The surface this nanobody covers is a patch of short helices and loops, where proline, tyrosine, tryptophan and leucine side chains lie among charged neighbours. It belongs to a bacterial protein containing a methylated-DNA-[protein]-cysteine S-methyltransferase DNA binding domain. All structures and binding effects here are computed, and none has been measured.

Target sequence: MSWDPVFRLVQRIPRGRVLTYGALAKALRLPGGARSAGRAMAATPSGKGIPWHRVVGEHGKILIREPYASLQRRLLESEGITIIESRADLKRHLWKPSKKSPPKYRTPKKRIQR

Starting nanobody: QVQLVESGGGLVQAGGSLRLSCAASGSIFSIKDRGWYRQAPGKERELVAAILDLGDITYYADSVKGRFTISRDNAKNTVYLQMNSLKPEDTAVYYCAALRRFGEIRYWGQGTQVTVSS

A model of the two together, with the target as the first chain:
């Protein structure tokens, strides 16, 4: 299975917003659920600007190992997200990916991608 | 498989300094994030310092902040750990690792012993 659909959805998460591994897996119907979303995030290519830091666990929990947990906290805080006890505030910051794309989005083909 | 090789360990008096090196070879080249871990007898291996490919962002455990410095020489594919003001509690086997955000860390060096005497 290609992880490209995961990376494309994650790239859409706006600054100051987060998505959970579970919600990411559900939106893409990943066979392994949140675990597969985690594997995809671990496979994120370097230098592509994919905002992996905007993906968190259930209840906003930062689940990744150090030093990445500290980096994730710093990046989220720089975007205006408060982190308390290793949790982002999902009531304020959860992104809902079902929103339609902005008019400036260019797609010469269907948005469904393998 | 030994794709990370540590060197520079030894015996040193408290207050002294050591510089550890970790040279990388082979296919590990595609994994740029590096960490230094240490393991004292009877304790779990713990992350001490890390350097990430993105902007050479560094991380230090609280127990070593201000005393240890991690750095990288990309031309030599080598990372260093400068350890100053060493204390007996720094005594451990120090391991270099290629870091990843999730899953088991698969690439470890063989370790180098650091012993700090009173």
């Amino acid at each position: 299975m290609s992880w490209d659909p995961v990376f494309r959805l994650v790239q859409r998460i706006p600054r100051g917003r987060v998505l959970t591994y579970g919600a990411l897996a559900k939106a893409l119907r990943l066979p392994g659920g949140a675990r597969s979303a985690g594997r995809a995030m671990a496979a994120t290519p370097s230098g592509k600007g994919i905002p992996w830091h905007r993906v968190v666990g259930e209840h906003g929990k930062i689940l990744i190992r150090e030093p990445y947990a500290s980096l994730q906290r710093r990046l989220l805080e720089s975007e205006g997200i408060t982190i308390i006890e290793s949790r982002a505030d999902l009531k304020r910051h959860l992104w809902k990916p079902s929103k339609k794309s902005p008019p400036k989005y260019r797609t010469p083909k269907k948005r469904i991608q393998r | 498989q030994v794709q990370l090789v540590e060197s520079g360990g030894g015996l040193v008096q408290a207050g002294g300094s050591l510089r550890l090196s970790c040279a990388a070879s082979g296919s590990i080249f595609s994994i740029k994030d590096r960490g230094w871990y240490r393991q004292a007898p009877g304790k779990e291996r713990e992350l001490v310092a890390a350097i990430l490919d993105l902007g050479d962002i560094t991380y230090y455990a609280d127990s070593v902040k201000g005393r240890f410095t991690i750095s990288r020489d990309n031309a030599k594919n080598t990372v260093y750990l400068q350890m100053n003001s060493l204390k007996p509690e720094d005594t451990a086997v120090y391991y270099c690792a290629a870091l990843r955000r999730f899953g088991e860390i698969r690439y470890w060096g063989q370790g180098t012993q650091v012993t700090v005497s009173s």

Numbering runs sequentially along each chain, not by an antibody scheme. At the start, the target's P67 and Y68 are surrounded by the binder's D33 in CDR1, L47 in the framework, A50, L52 and Y59 in CDR2, and L99 in CDR3. Further along CDR3, R101 and F102 reach toward target W52, A42 and I64. Each mutant is compared with the reference, the best design so far.

What does L52→V, a shorter hydrophobic side chain in CDR2, do?

Prediction: The mutant ranks higher and becomes the reference. Leucine rests against target P67 and Y68, whereas valine meets Y68 and L71. Binder S30, K32 and D53 also pick up contacts with target S46 and G47, so the smaller residue may let the surrounding loops settle differently.

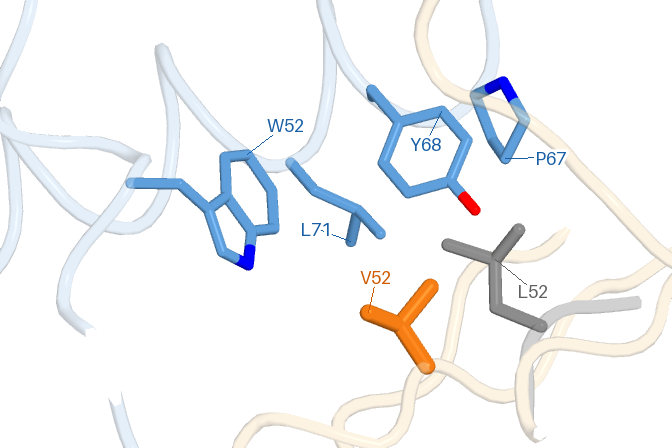
L52→V beside target W52, P67, Y68 and L71, with the old side chain gray, the new one orange and the target blue. Here and below, any dashes link polar atoms that lie close in one sampled model; some don't hold up in repeat predictions, and the text doesn't count them.

How do G55→D and Y59→L in CDR2 fare together with R101→S in CDR3?

Prediction: This combination ranks far lower. Binder R101 hydrogen-bonds to target M41 and T44 and lies against W52 and Y68, while serine only grazes Y68, and the pose shifts. Binder L59 keeps the tyrosine's partners, and D55 makes no steady contact. Lost packing at 101 is a plausible cause, but it is not isolated.

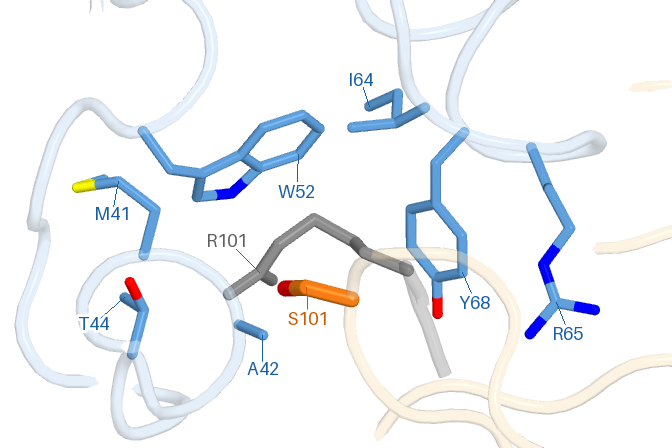
R101→S with target M41, T44, W52 and Y68.

What if Y59→L comes instead with T58→D in CDR2 and L99→V in CDR3?

Prediction: Again the mutant ranks far lower. The binder shifts, position 58 loses its backbone hydrogen bond to target R74, and position 59 lets go of target S70. Valine at 99 still meets target P67 and Y68. Y59→L is common to this mutant and the previous one, which makes it a suspect without proving anything.

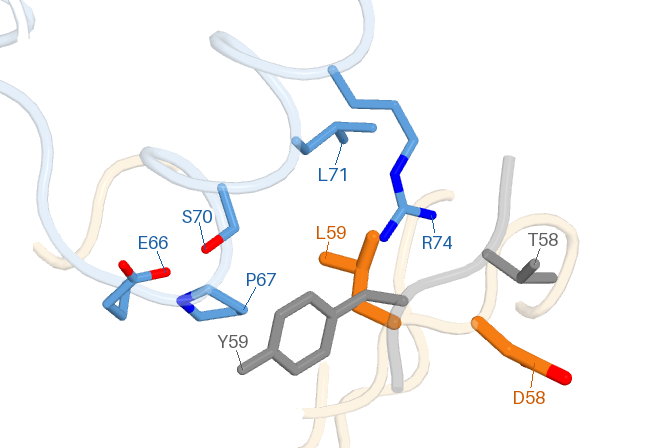
Y59→L and T58→D near target P67, S70, L71 and R74.

Does trimming a methyl group from CDR3 with I105→V matter?

Prediction: The ranking hardly moves, and the reference keeps isoleucine. Valine no longer reaches target R65, and small contact changes elsewhere go both ways. That touch on R65 appears dispensable.

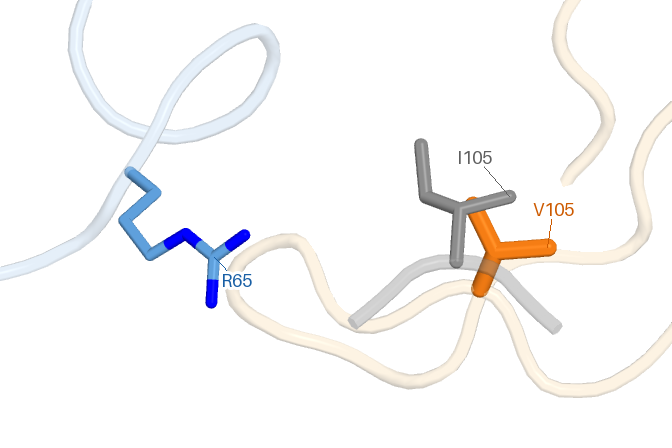
I105→V next to target R65.

What happens when R101→L removes a charge from CDR3?

Prediction: It ranks about level, so arginine stays. Leucine gives up the hydrogen bonds to target T44 and the backbone of M41, but it sits against M41, W52 and Y68. This suggests that nonpolar bulk, which arginine's long stem also supplies, is enough here.

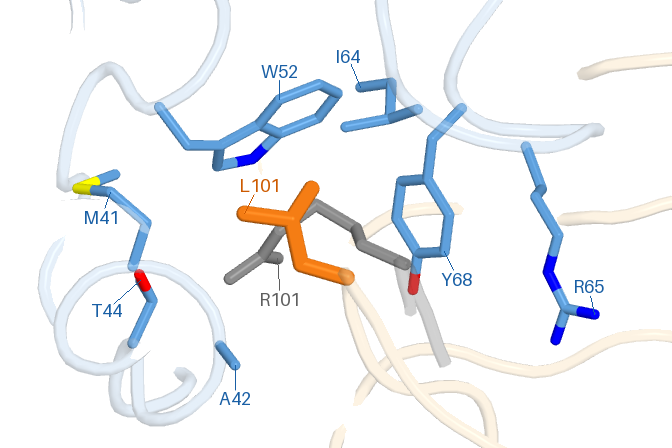
R101→L among target M41, T44, W52 and Y68.

How does CDR3 take a proline, as E104→P?

Prediction: The mutant ranks lower and is set aside. Neither residue touches the target steadily, so the contacts do not explain the drop.

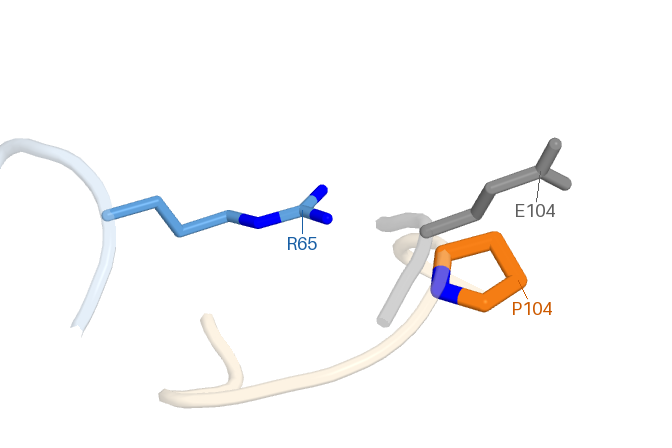
E104→P near target R65.

What comes of I57→F, which puts an aromatic ring in CDR2?

Prediction: This one ranks higher and is carried forward. Isoleucine touches target L71 and L75, while phenylalanine spreads over S70, L71 and R74. A flat ring probably suits this helix face, where it can cover both a leucine and an arginine's stem. Binder V52 gains target P67 and binder L54 gains target L71, although CDR1 loses contacts with target S46.

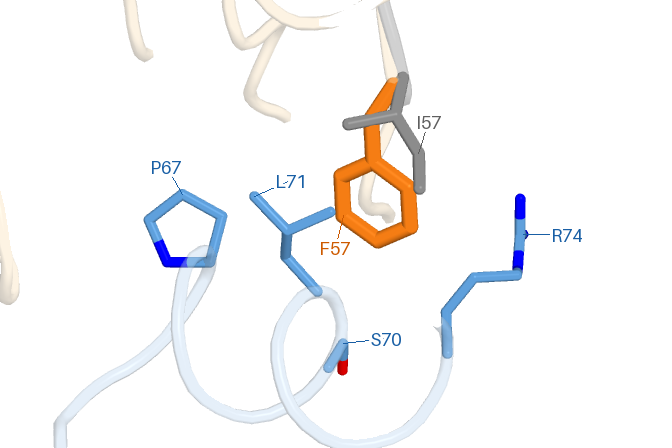
I57→F against target P67, S70, L71 and R74, with the old binder laid onto the new pose.

What does G103→R do by adding a long side chain to CDR3?

Prediction: Its rank is essentially unchanged, and glycine remains. Glycine only brushes target E66 and Y68, whereas arginine hydrogen-bonds to the backbone of target A42. The new bond may merely repay the cost of shedding water and ordering a flexible side chain.

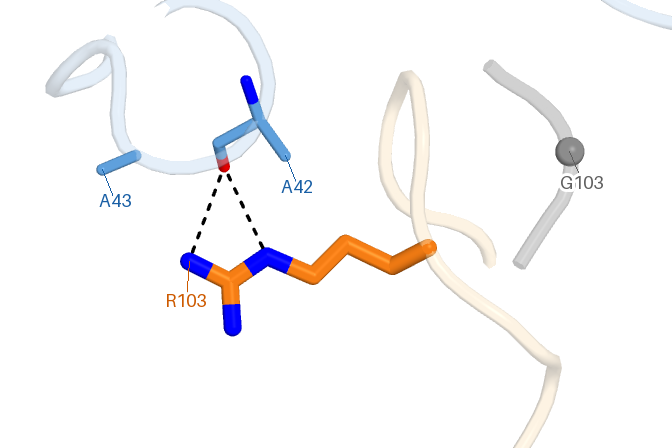
G103→R by target A42 and A43, with the old binder laid onto the new pose.

Does the more polar I28→T in CDR1 make a difference?

Prediction: It ranks alongside the reference and is not kept. Neither side chain has a steady partner on the target, which fits a position outside the interface.

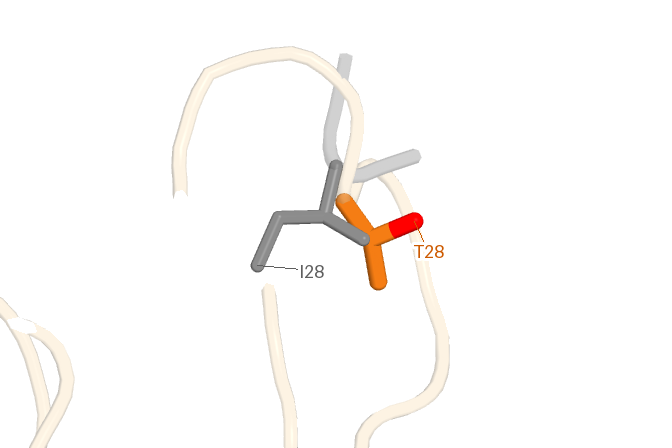
I28→T, with no target residue close enough to draw.

What about changing all three CDRs at once, with D33→L, F57→Y and L99→V?

Prediction: The result ranks far lower. Leucine at 33 lies against target P67 and Y68 but cannot make aspartate's hydrogen bond to Y68. Valine at 99 loses target P67, while tyrosine at 57 keeps the ring's partners. The losses at 33 and 99 look the likelier causes, though their shares cannot be separated.

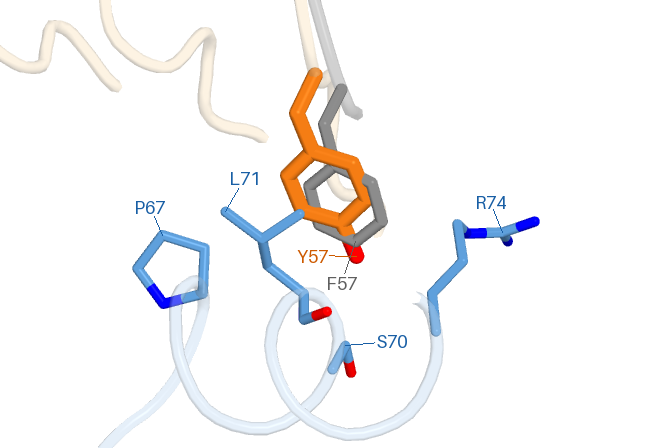
F57→Y with target P67, S70, L71 and R74.

What follows from adding a hydroxyl to CDR3 with F102→Y?

Prediction: The mutant ranks about the same, leaving phenylalanine in place. Both rings contact target M41, A42 and I64. Tyrosine trades target W52 for packing and a hydrogen bond with target Y21, apparently an even exchange.

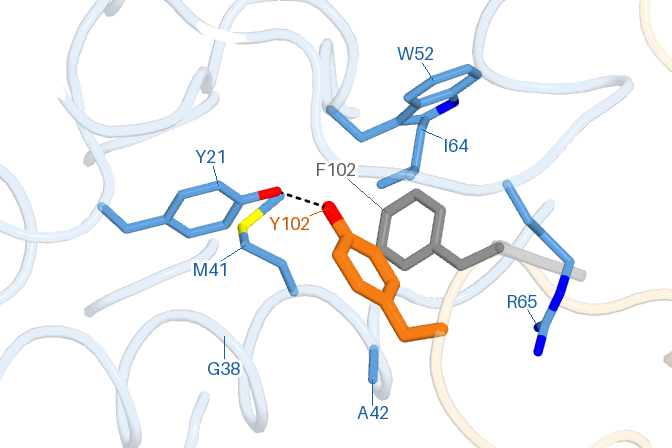
F102→Y among target Y21, M41, A42, W52 and I64.

How does V52→W in CDR2 combine with F102→V and G103→Y in CDR3?

Prediction: Together they rank far lower. Valine at 102 only skims target A42, abandoning M41, W52 and I64, and tyrosine at 103 makes little contact. Tryptophan at binder 52 keeps valine's partners, but nearby packing rearranges. Uncovering the hydrophobic patch under 102 may be costly, and crowding in CDR2 could contribute.

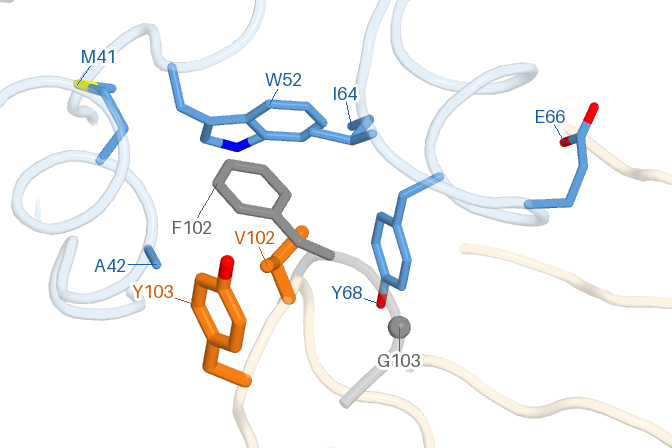
F102→V and G103→Y near target M41, A42, W52 and I64.

What if the CDR3 ring gives way to a flexible chain, as in F102→M?

Prediction: There is no clear change in rank, and the reference stands. Methionine holds on to target A42 and I64 and adds G38, while losing M41 and W52. New backbone hydrogen bonds also form between CDR3 and target R65. Hydrophobic reach seems to matter more here than aromaticity.

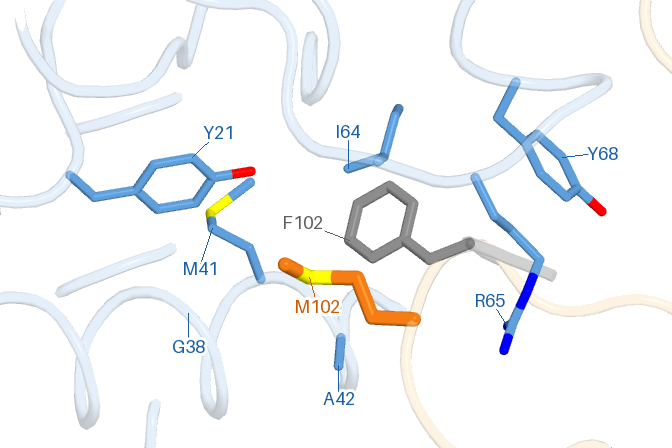
F102→M with target G38, M41, A42 and I64.

How does CDR2 respond to a positive charge, F57→R?

Prediction: Arginine ranks lower, so phenylalanine stays. The contacts with target S70, L71 and R74 disappear, and the new side chain meets only L75. It probably covers the helix less well, and its charge may be unwelcome beside target R74.

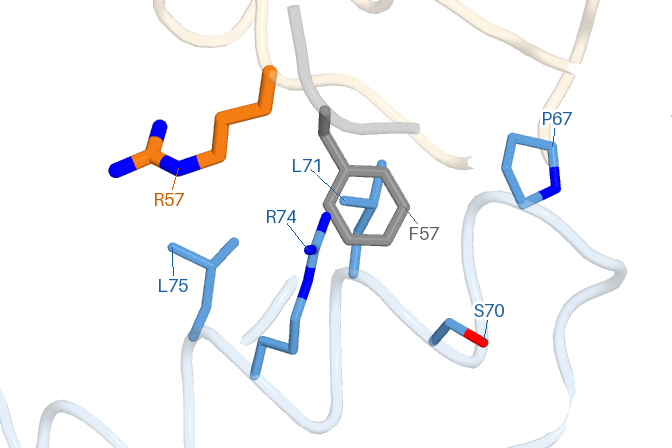
F57→R beside target S70, L71, R74 and L75.

What happens when G55→L in CDR2 joins R101→L and G103→R in CDR3?

Prediction: The trio ranks higher and becomes the reference. Leucine at 55 lightly touches target L71 and L75, where glycine has no steady contact. Leucine at 101 retains target W52 and Y68 but drops a hydrogen bond to S46, and arginine at 103 leans on target A42. Each CDR3 substitution is neutral when tried alone, so the gain may come from L55 or from the combination.

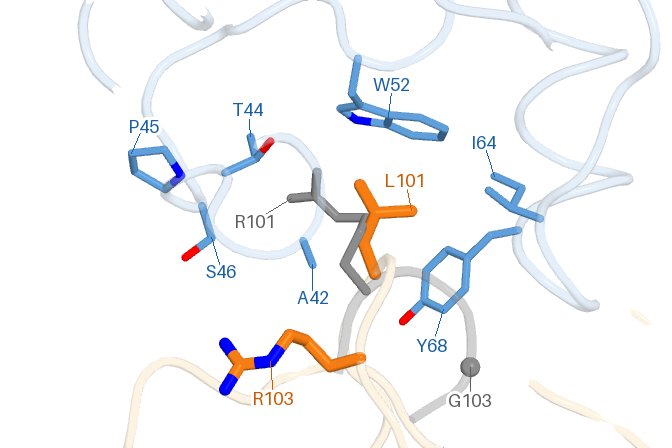
R101→L and G103→R with target A42, S46, W52 and Y68.

What does E104→P do in this altered CDR3?

Prediction: This time it ranks level with the reference, and glutamate is retained. Both residues just graze target R65. The earlier penalty seems to depend on the surrounding sequence, in a way the contacts do not reveal.

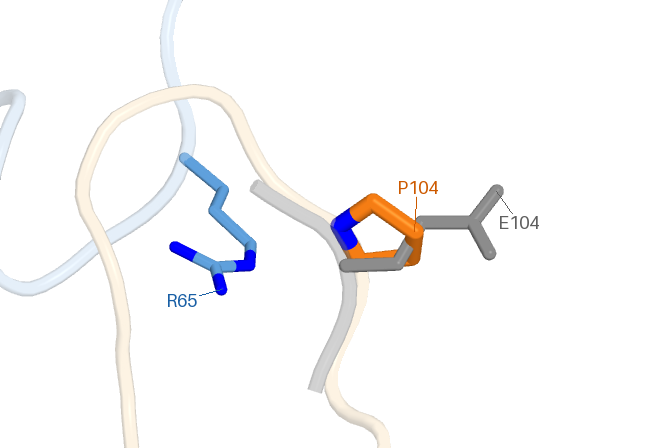
E104→P alongside target R65.

The best design carries L52→V, G55→L, I57→F, R101→L and G103→R. It ranks far higher than the start, and its interface is predicted with confidence.

Final nanobody: QVQLVESGGGLVQAGGSLRLSCAASGSIFSIKDRGWYRQAPGKERELVAAIVDLLDFTYYADSVKGRFTISRDNAKNTVYLQMNSLKPEDTAVYYCAALRLFREIRYWGQGTQVTVSS

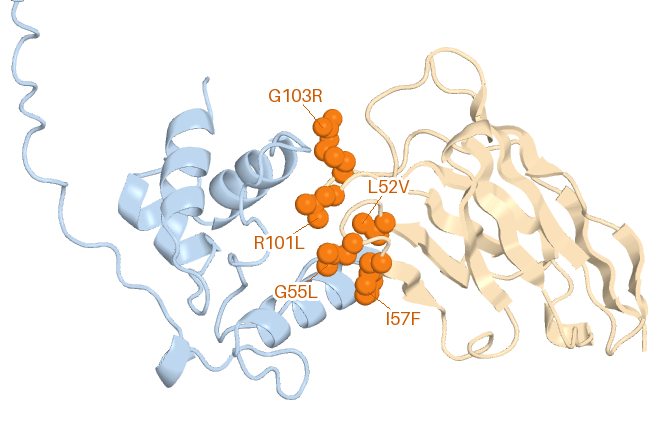
The final complex, with the target pale blue, the binder pale orange and the side chains that differ from the start as orange spheres.

The predictions favor a binder that wraps target P67 and Y68 in mostly nonpolar side chains and extends that cover to both sides. At the centre, they favor a compact valine at binder 52. Binder D33, with its hydrogen bond to target Y68, is worth keeping along with binder Y59 and L99, although the evidence for these comes only from combined substitutions.

On one side, the target helix bearing S70, L71 and R74 suits an aromatic ring at binder 57, perhaps helped by leucine at 55. On the other, binder 101 appears to need enough nonpolar bulk to meet target W52 and Y68. Binder 102 does about equally well with phenylalanine, tyrosine or methionine against target A42 and I64, and arginine fits beside it at 103.

The models argue against arginine at binder 57 and, less directly, against shrinking 101 or 102. Proline at 104 is neutral at best. Extra hydrogen bonds from 102 or 103 bring no predicted gain on their own, so well-fitted hydrophobic contact is the first thing to seek on this surface.